# Side-chain replacements in a nanobody against a Micrococcaceae N-acetyltransferase

The target is an N-acetyltransferase from Micrococcaceae, and the sequence used may be a single domain of the protein. The binder is a 120-residue nanobody (VHH), numbered sequentially along its chain rather than by an antibody scheme.

Target sequence: MSEDASTNVSMARRDDRKHYEGLVGVEPAVTITYLERPESVDFLHTETVEKFQGQGLATKLALFALADAVNRGKRIIPHCAFVADIVSSREEYEGKVDWPGTGA

Starting nanobody: QVKLQQSGGGLVQPGGSLRLSCAASESISNIHLKGWYRQAPGNQRELVATISRGGRTDYADSVKGRFTISRDNAKNTVYLQMNNLEPGDTAVYYCNLLARVGPGYTKQYWGQGTQVTVSS

The site on the target is a face made largely of strands, including T33, L35, R37, L44 and H45, bordered by loops carrying H79 and P100. The nanobody was modelled against this face through both its framework and its CDRs.

All structures and outcomes here were computed, with each effect judged by comparing predicted interfaces, and none was measured. Each variant was built on the current lead, the best design up to that point.

## T50I

The T50I variant looked like a worse binder than the current lead in the prediction. The binder's T50, in CDR2, had rested against the target's L35. Isoleucine might seem a natural partner for leucine, but it adds bulk and removes a hydroxyl, and either could have mattered. The variant could not be placed reliably on the target, so the cause remained uncertain and T50 stayed.

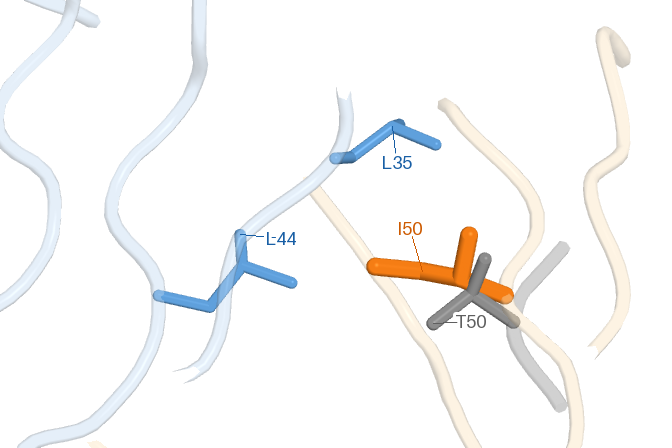
T50I beside the target's L35 and L44, with the old side chain gray, the new one orange and target residues blue. Throughout, dashed lines are the polar contacts of just the one model drawn; only those that persist from model to model count as bonds in the text.

## H32Y+D58Y

Once H32Y+D58Y was in the sequence, predicted affinity was far lower. The binder's H32, in CDR1, had only grazed the target's H79, whereas D58, in CDR2, lay against the target's L35 and formed a salt bridge with its R37. Tyrosine cannot supply that negative charge, which is a plausible cost. With no dependable model of the complex, however, the two replacements could not be separated, and both were dropped.

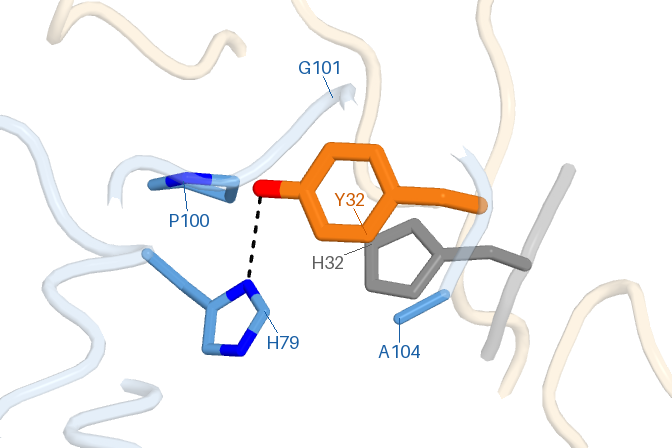
H32Y with the target's H79, P100, G101 and A104.

## Y59D+G104V

I'd call Y59D+G104V a heavy loser for predicted binding. The binder's Y59, in CDR2, had just reached the target's K18, and G104, in CDR3, had brushed its W99. Such faint contacts did not explain the loss, and the variant's position was unresolved. Removing an aromatic ring or restricting a flexible glycine may have disturbed the nanobody's own shape. Neither replacement was kept.

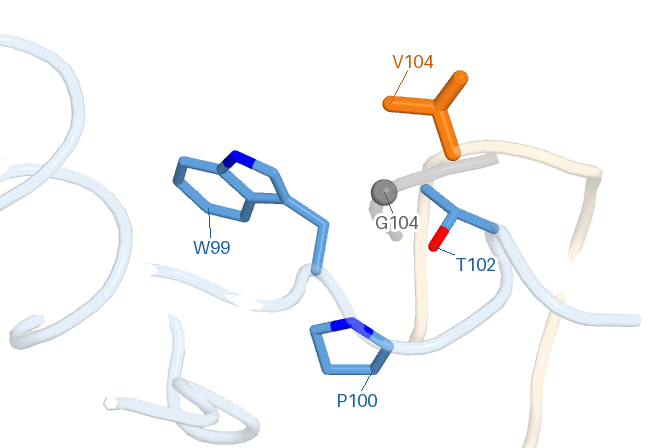
G104V near the target's W99, P100 and T102, with the variant laid onto the earlier design's pose.

## G102R

For variant G102R, computed affinity was similar to that of the current lead. The binder's G102, in CDR3, had no persistent contact with the target, and arginine added only a glancing touch on the target's G101. The position seemed to accept a long, charged side chain without offering it a useful partner. The lead kept its glycine.

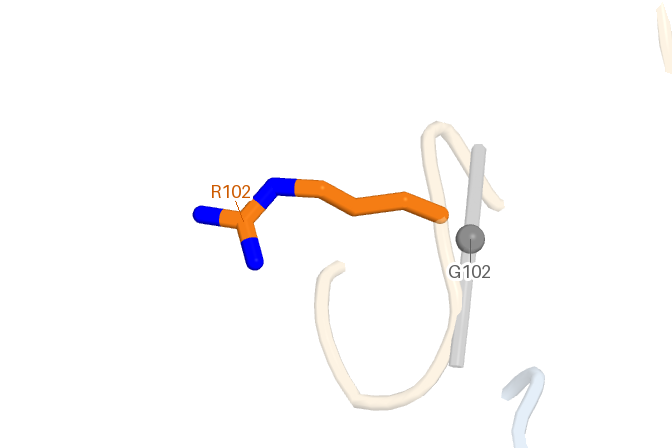
G102R, with no target residue close enough to be drawn.

## D58S+G102K

When the binder acquired D58S+G102K, the complex was predicted to be much less stable, and no trustworthy arrangement emerged. Serine removed the charge that had paired the binder's D58 with the target's R37, while lysine replaced a glycine with no lasting contact. Since arginine had been tolerated at 102, suspicion fell mainly on D58S, although it was never tested alone. The pair was discarded.

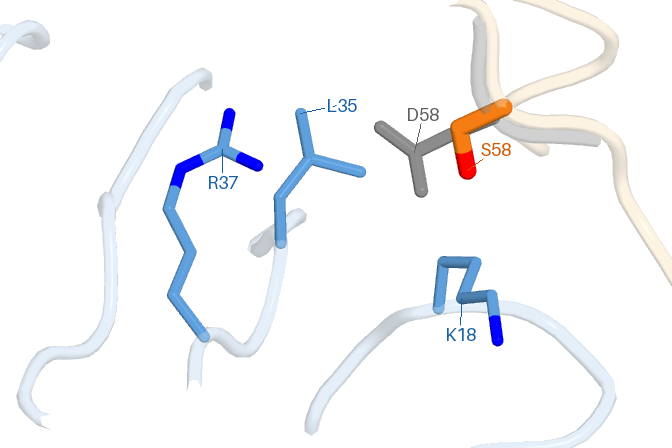
D58S with the target's K18, L35 and R37, the variant laid onto the earlier design's pose.

## R56V+T106A

In the R56V+T106A variant, the modelled bond with the target was far weaker than in the current lead. The binder's R56, in CDR2, had lain against the target's R37 despite their like charges. T106, in CDR3, had hydrogen-bonded to the backbone of the target's H79 and touched P100. Any relief from repulsion may have been outweighed by lost contact at either position, but the binding geometry was too uncertain to say. The lead was unchanged.

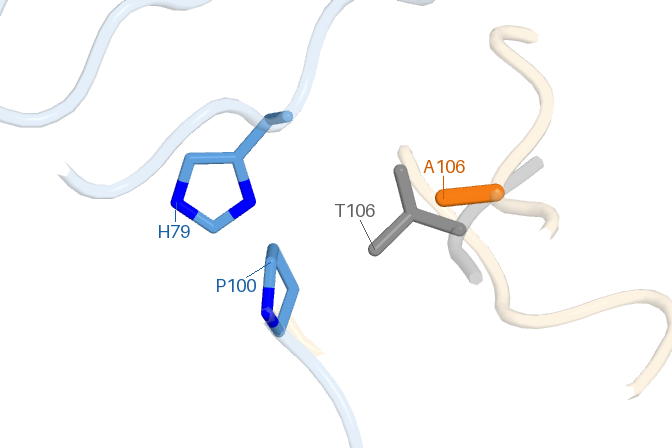
T106A near the target's H79 and P100, with the variant laid onto the earlier design's pose.

## Y59T+L98R

The Y59T+L98R variant looked like a much worse binder by computation, with no settled position on the target. The binder's L98, in CDR3, had sat against the target's H79, and arginine may have been too long or too costly to bury there. Y59T also removed the ring that skimmed the target's K18. Either could have been responsible, and neither went forward.

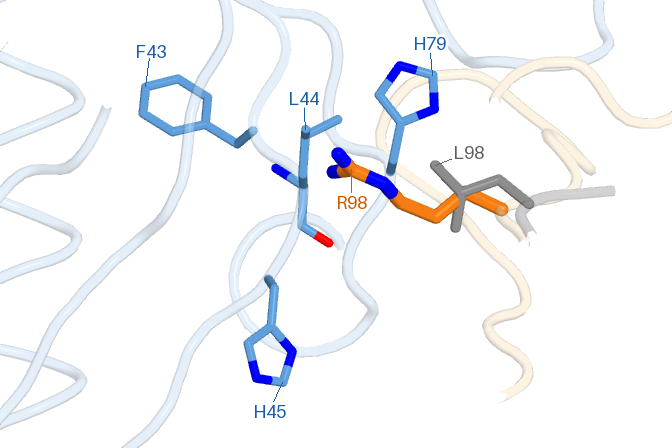
L98R among the target's F43, L44, H45 and H79, with the variant laid onto the earlier design's pose.

## R56G+T106L

With R56G+T106L in the sequence, expected affinity fell sharply. Glycine removed the side chain that had met the target's R37, and leucine put a larger, nonpolar group where the binder's T106 had bonded to the target's H79 backbone. The complex could not be modelled with confidence, and the pair was set aside. Both attempts to remove R56 had also changed T106, so they did not establish which position was sensitive.

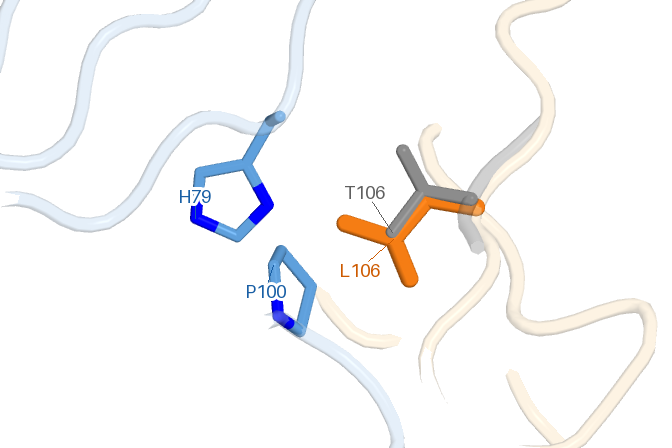
T106L beside the target's H79 and P100, with the variant laid onto the earlier design's pose.

## Y59N

I'd count Y59N as a loser for predicted binding. This replacement came alone, so the loss belonged to position 59, yet the tyrosine's marginal contact with the target's K18 hardly accounted for it. The variant's placement was unreliable. Together with the aspartate and threonine variants, it suggested that the ring helped support the nanobody's own structure. Y59 was retained.

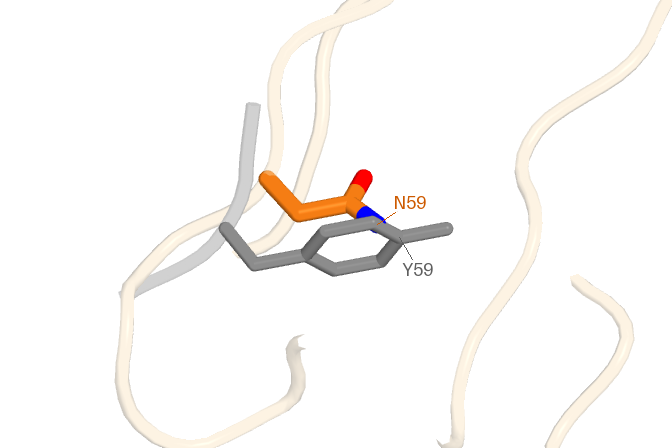
Y59N, with no target residue near enough to be drawn.

## Y105P+T106V

Variant Y105P+T106V had higher predicted affinity than the current lead. Binder position 105 made no sustained target contact before or after. At 106, valine gave up threonine's hydrogen bond to the target's H79 backbone and its contact with P100, settling against H79 and A81 instead.

Valine keeps threonine's size and branching while presenting a nonpolar surface, which may have suited this spot better than alanine or leucine. Proline may also have stiffened CDR3 in a useful shape. Their contributions were not separated, and both entered the lead.

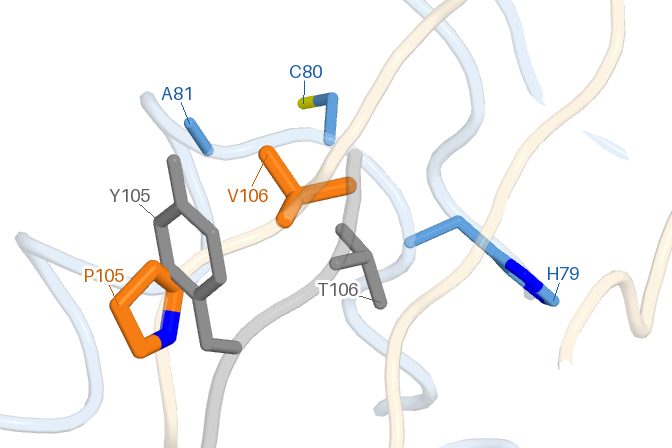
Y105P+T106V with the target's H79, C80 and A81, the old binder laid onto the new pose.

## L33Y

On acquiring L33Y, the binder was predicted to form a far more stable complex. Leucine at this CDR1 position had contacted only the target's L44. Tyrosine kept that contact, spread across L35, D42 and H79, and hydrogen-bonded to R37 and D42. The likely reason was a match to mixed chemistry: a broad ring for the leucines and histidine, and a hydroxyl for the charged side chains beside them.

The surrounding interface shifted too. The binder's Q44 gained contact with the target's P28, its R45 met E47, and its Q108 hydrogen-bonded to H45. The binder's L47 and T50 lost their packing with the target's L44 and L35, respectively. This variant became the current lead.

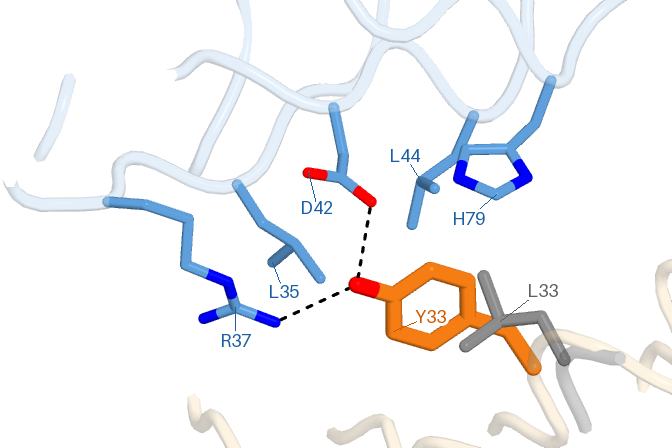
L33Y among the target's L35, R37, D42, L44 and H79.

## Y33H+L98S

In the Y33H+L98S variant, the computed bond with the target was much weaker, and no credible binding mode was found. Histidine is shorter than tyrosine and probably could not span the target's L44 and its R37 and D42 in the same way. Serine also removed most of the binder's L98 side chain, which in this lead rested on the target's L44. Both replacements were rejected.

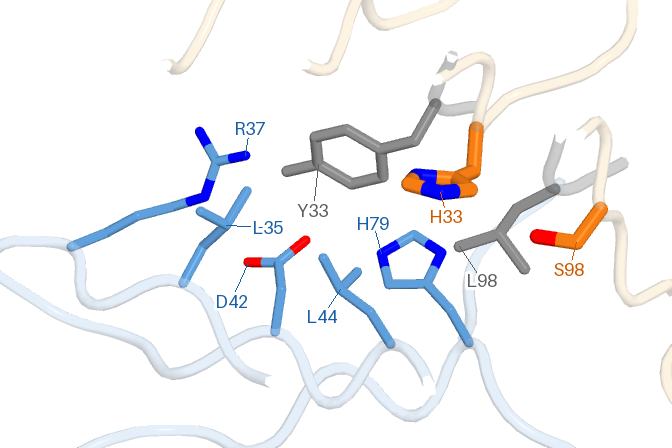
Y33H+L98S with the target's L35, R37, D42, L44 and H79.

## T50R

The T50R variant looked far worse than the current lead as a modelled binder. By now the binder's T50 made only light contact with the target's L35 and L44. Arginine brought length and charge to that nonpolar patch, and its complex was poorly defined. Since isoleucine had also done worse, limited room was a reasonable inference. Threonine stayed.

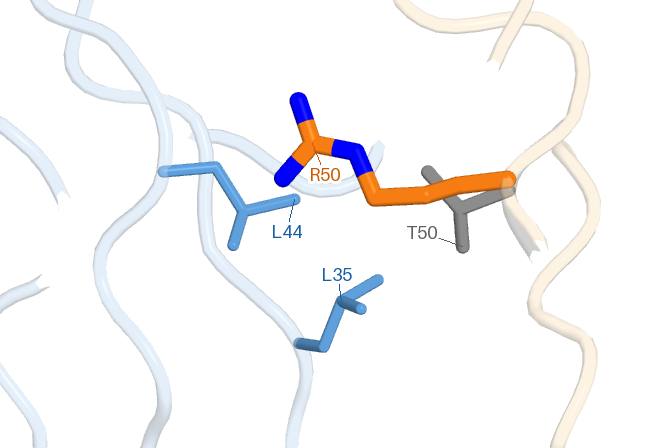
T50R beside the target's L35 and L44, with the variant laid onto the earlier design's pose.

## N30S+L98V

Once N30S+L98V was introduced, predicted affinity was much lower. Binder position 30, in CDR1, had no regular target contact with either side chain. At 98, leucine's packing against the target's L44 gave way to valine's slight touches on L44 and H79. The binder's Q108 gained a hydrogen bond to the target's L44 backbone, evidently without compensating. Valine's shorter reach was a plausible cause, though an indirect effect of N30S could not be excluded. Neither was adopted.

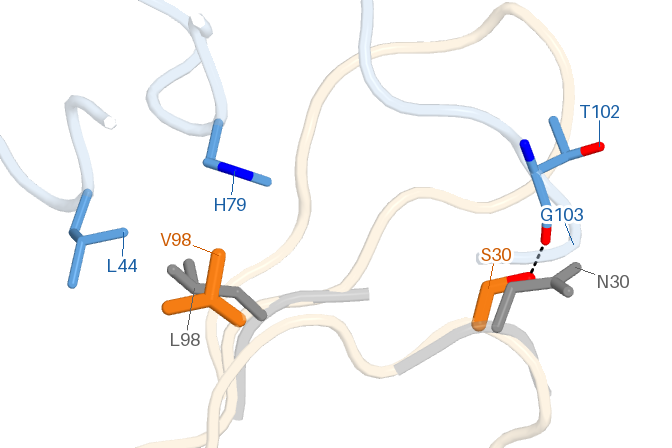
N30S+L98V with the target's L44, H79, T102 and G103.

## Y59F+L98N

I'd call Y59F+L98N a winner for predicted binding. Phenylalanine kept the ring at binder position 59 and the same faint contact with the target's K18. Asparagine at 98 traded leucine's packing on the target's L44 for a hydrogen bond to that residue's backbone, and it lay against H79.

Asparagine has roughly leucine's reach but ends in an amide, so it may have satisfied a backbone group that serine, valine and arginine were poorly shaped to meet. The visible change was at 98, but neither replacement was isolated. Both were carried into the lead.

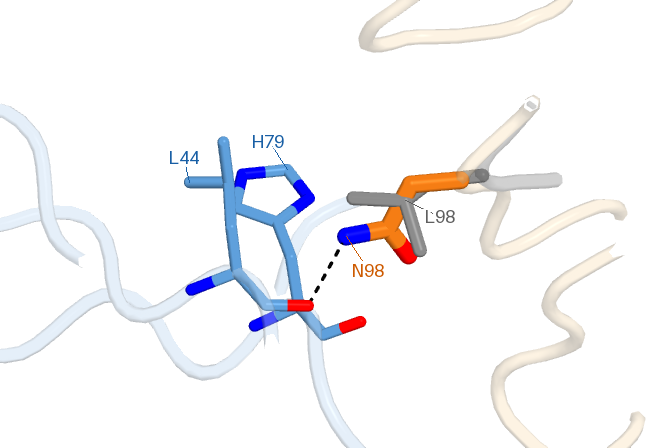
L98N beside the target's L44 and H79.

## Y33L+N98L

For variant Y33L+N98L, computed affinity was far lower than for the current lead. Leucine at binder position 33 touched only the target's L44, losing tyrosine's wider packing and its hydrogen bonds to R37 and D42. Leucine at 98 contacted the target's L44 and H79 but could not make the side-chain hydrogen bond.

The binder's T50 regained contact with the target's L35, while its H32 lost a hydrogen bond to the target's G101 backbone. The result agreed with the earlier gain from L33Y alone, but did not show how much N98 contributed. The lead was kept.

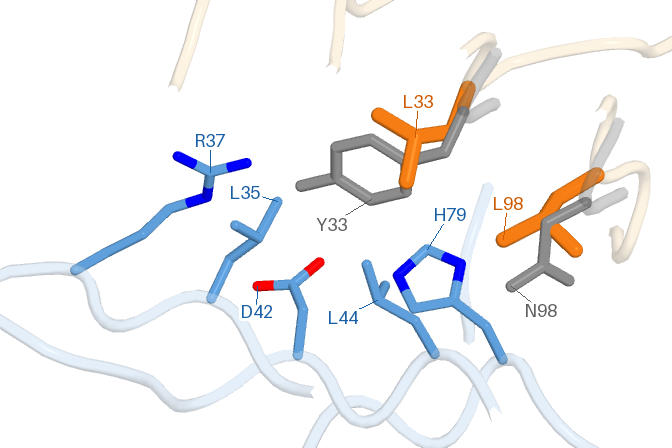
Y33L+N98L with the target's L35, R37, D42, L44 and H79.

## What the predictions favor at this site

The best design carried L33Y+Y59F+L98N+Y105P+T106V. It was predicted to bind far better than the starting nanobody, and its interface was modelled with confidence.

Final sequence: QVKLQQSGGGLVQPGGSLRLSCAASESISNIHYKGWYRQAPGNQRELVATISRGGRTDFADSVKGRFTISRDNAKNTVYLQMNNLEPGDTAVYYCNLNARVGPGPVKQYWGQGTQVTVSS

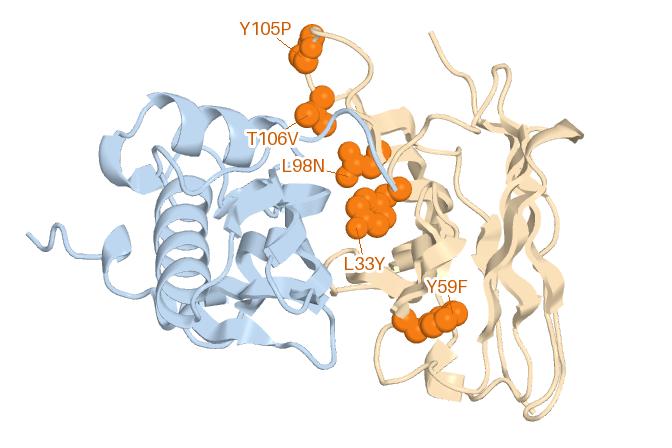
The whole final complex, with the target pale blue, the binder pale orange and side chains differing from the start as orange spheres.

Above all, the predictions favored tyrosine at binder position 33, covering the target's L35, L44 and H79 while hydrogen-bonding to R37 and D42. With support only from paired replacements, they favored asparagine at 98 for the target's L44 backbone, and valine at 106, preceded by proline, against H79 and C80.

The final model also relied on residues inherited from the start. The binder's D58, E46, R45 and D61 formed salt bridges with the target's R37, R17, E47 and K18, respectively. Its Y37, Q108 and W110 surrounded the target's H45, while its H32 and R53 hydrogen-bonded to the backbone of the target's G101 and G103. Most of these positions were never varied.

The predictions argued for keeping a small residue such as threonine at binder position 50, an aromatic ring at 59 and, less certainly, the negative charge at 58. They argued against leucine or histidine at 33 and against arginine, serine or valine at 98, although all but the leucine were tried only in pairs. Arginine at 102 brought no predicted gain, and removing R56 was never shown to help, despite its like-charged neighbor on the target.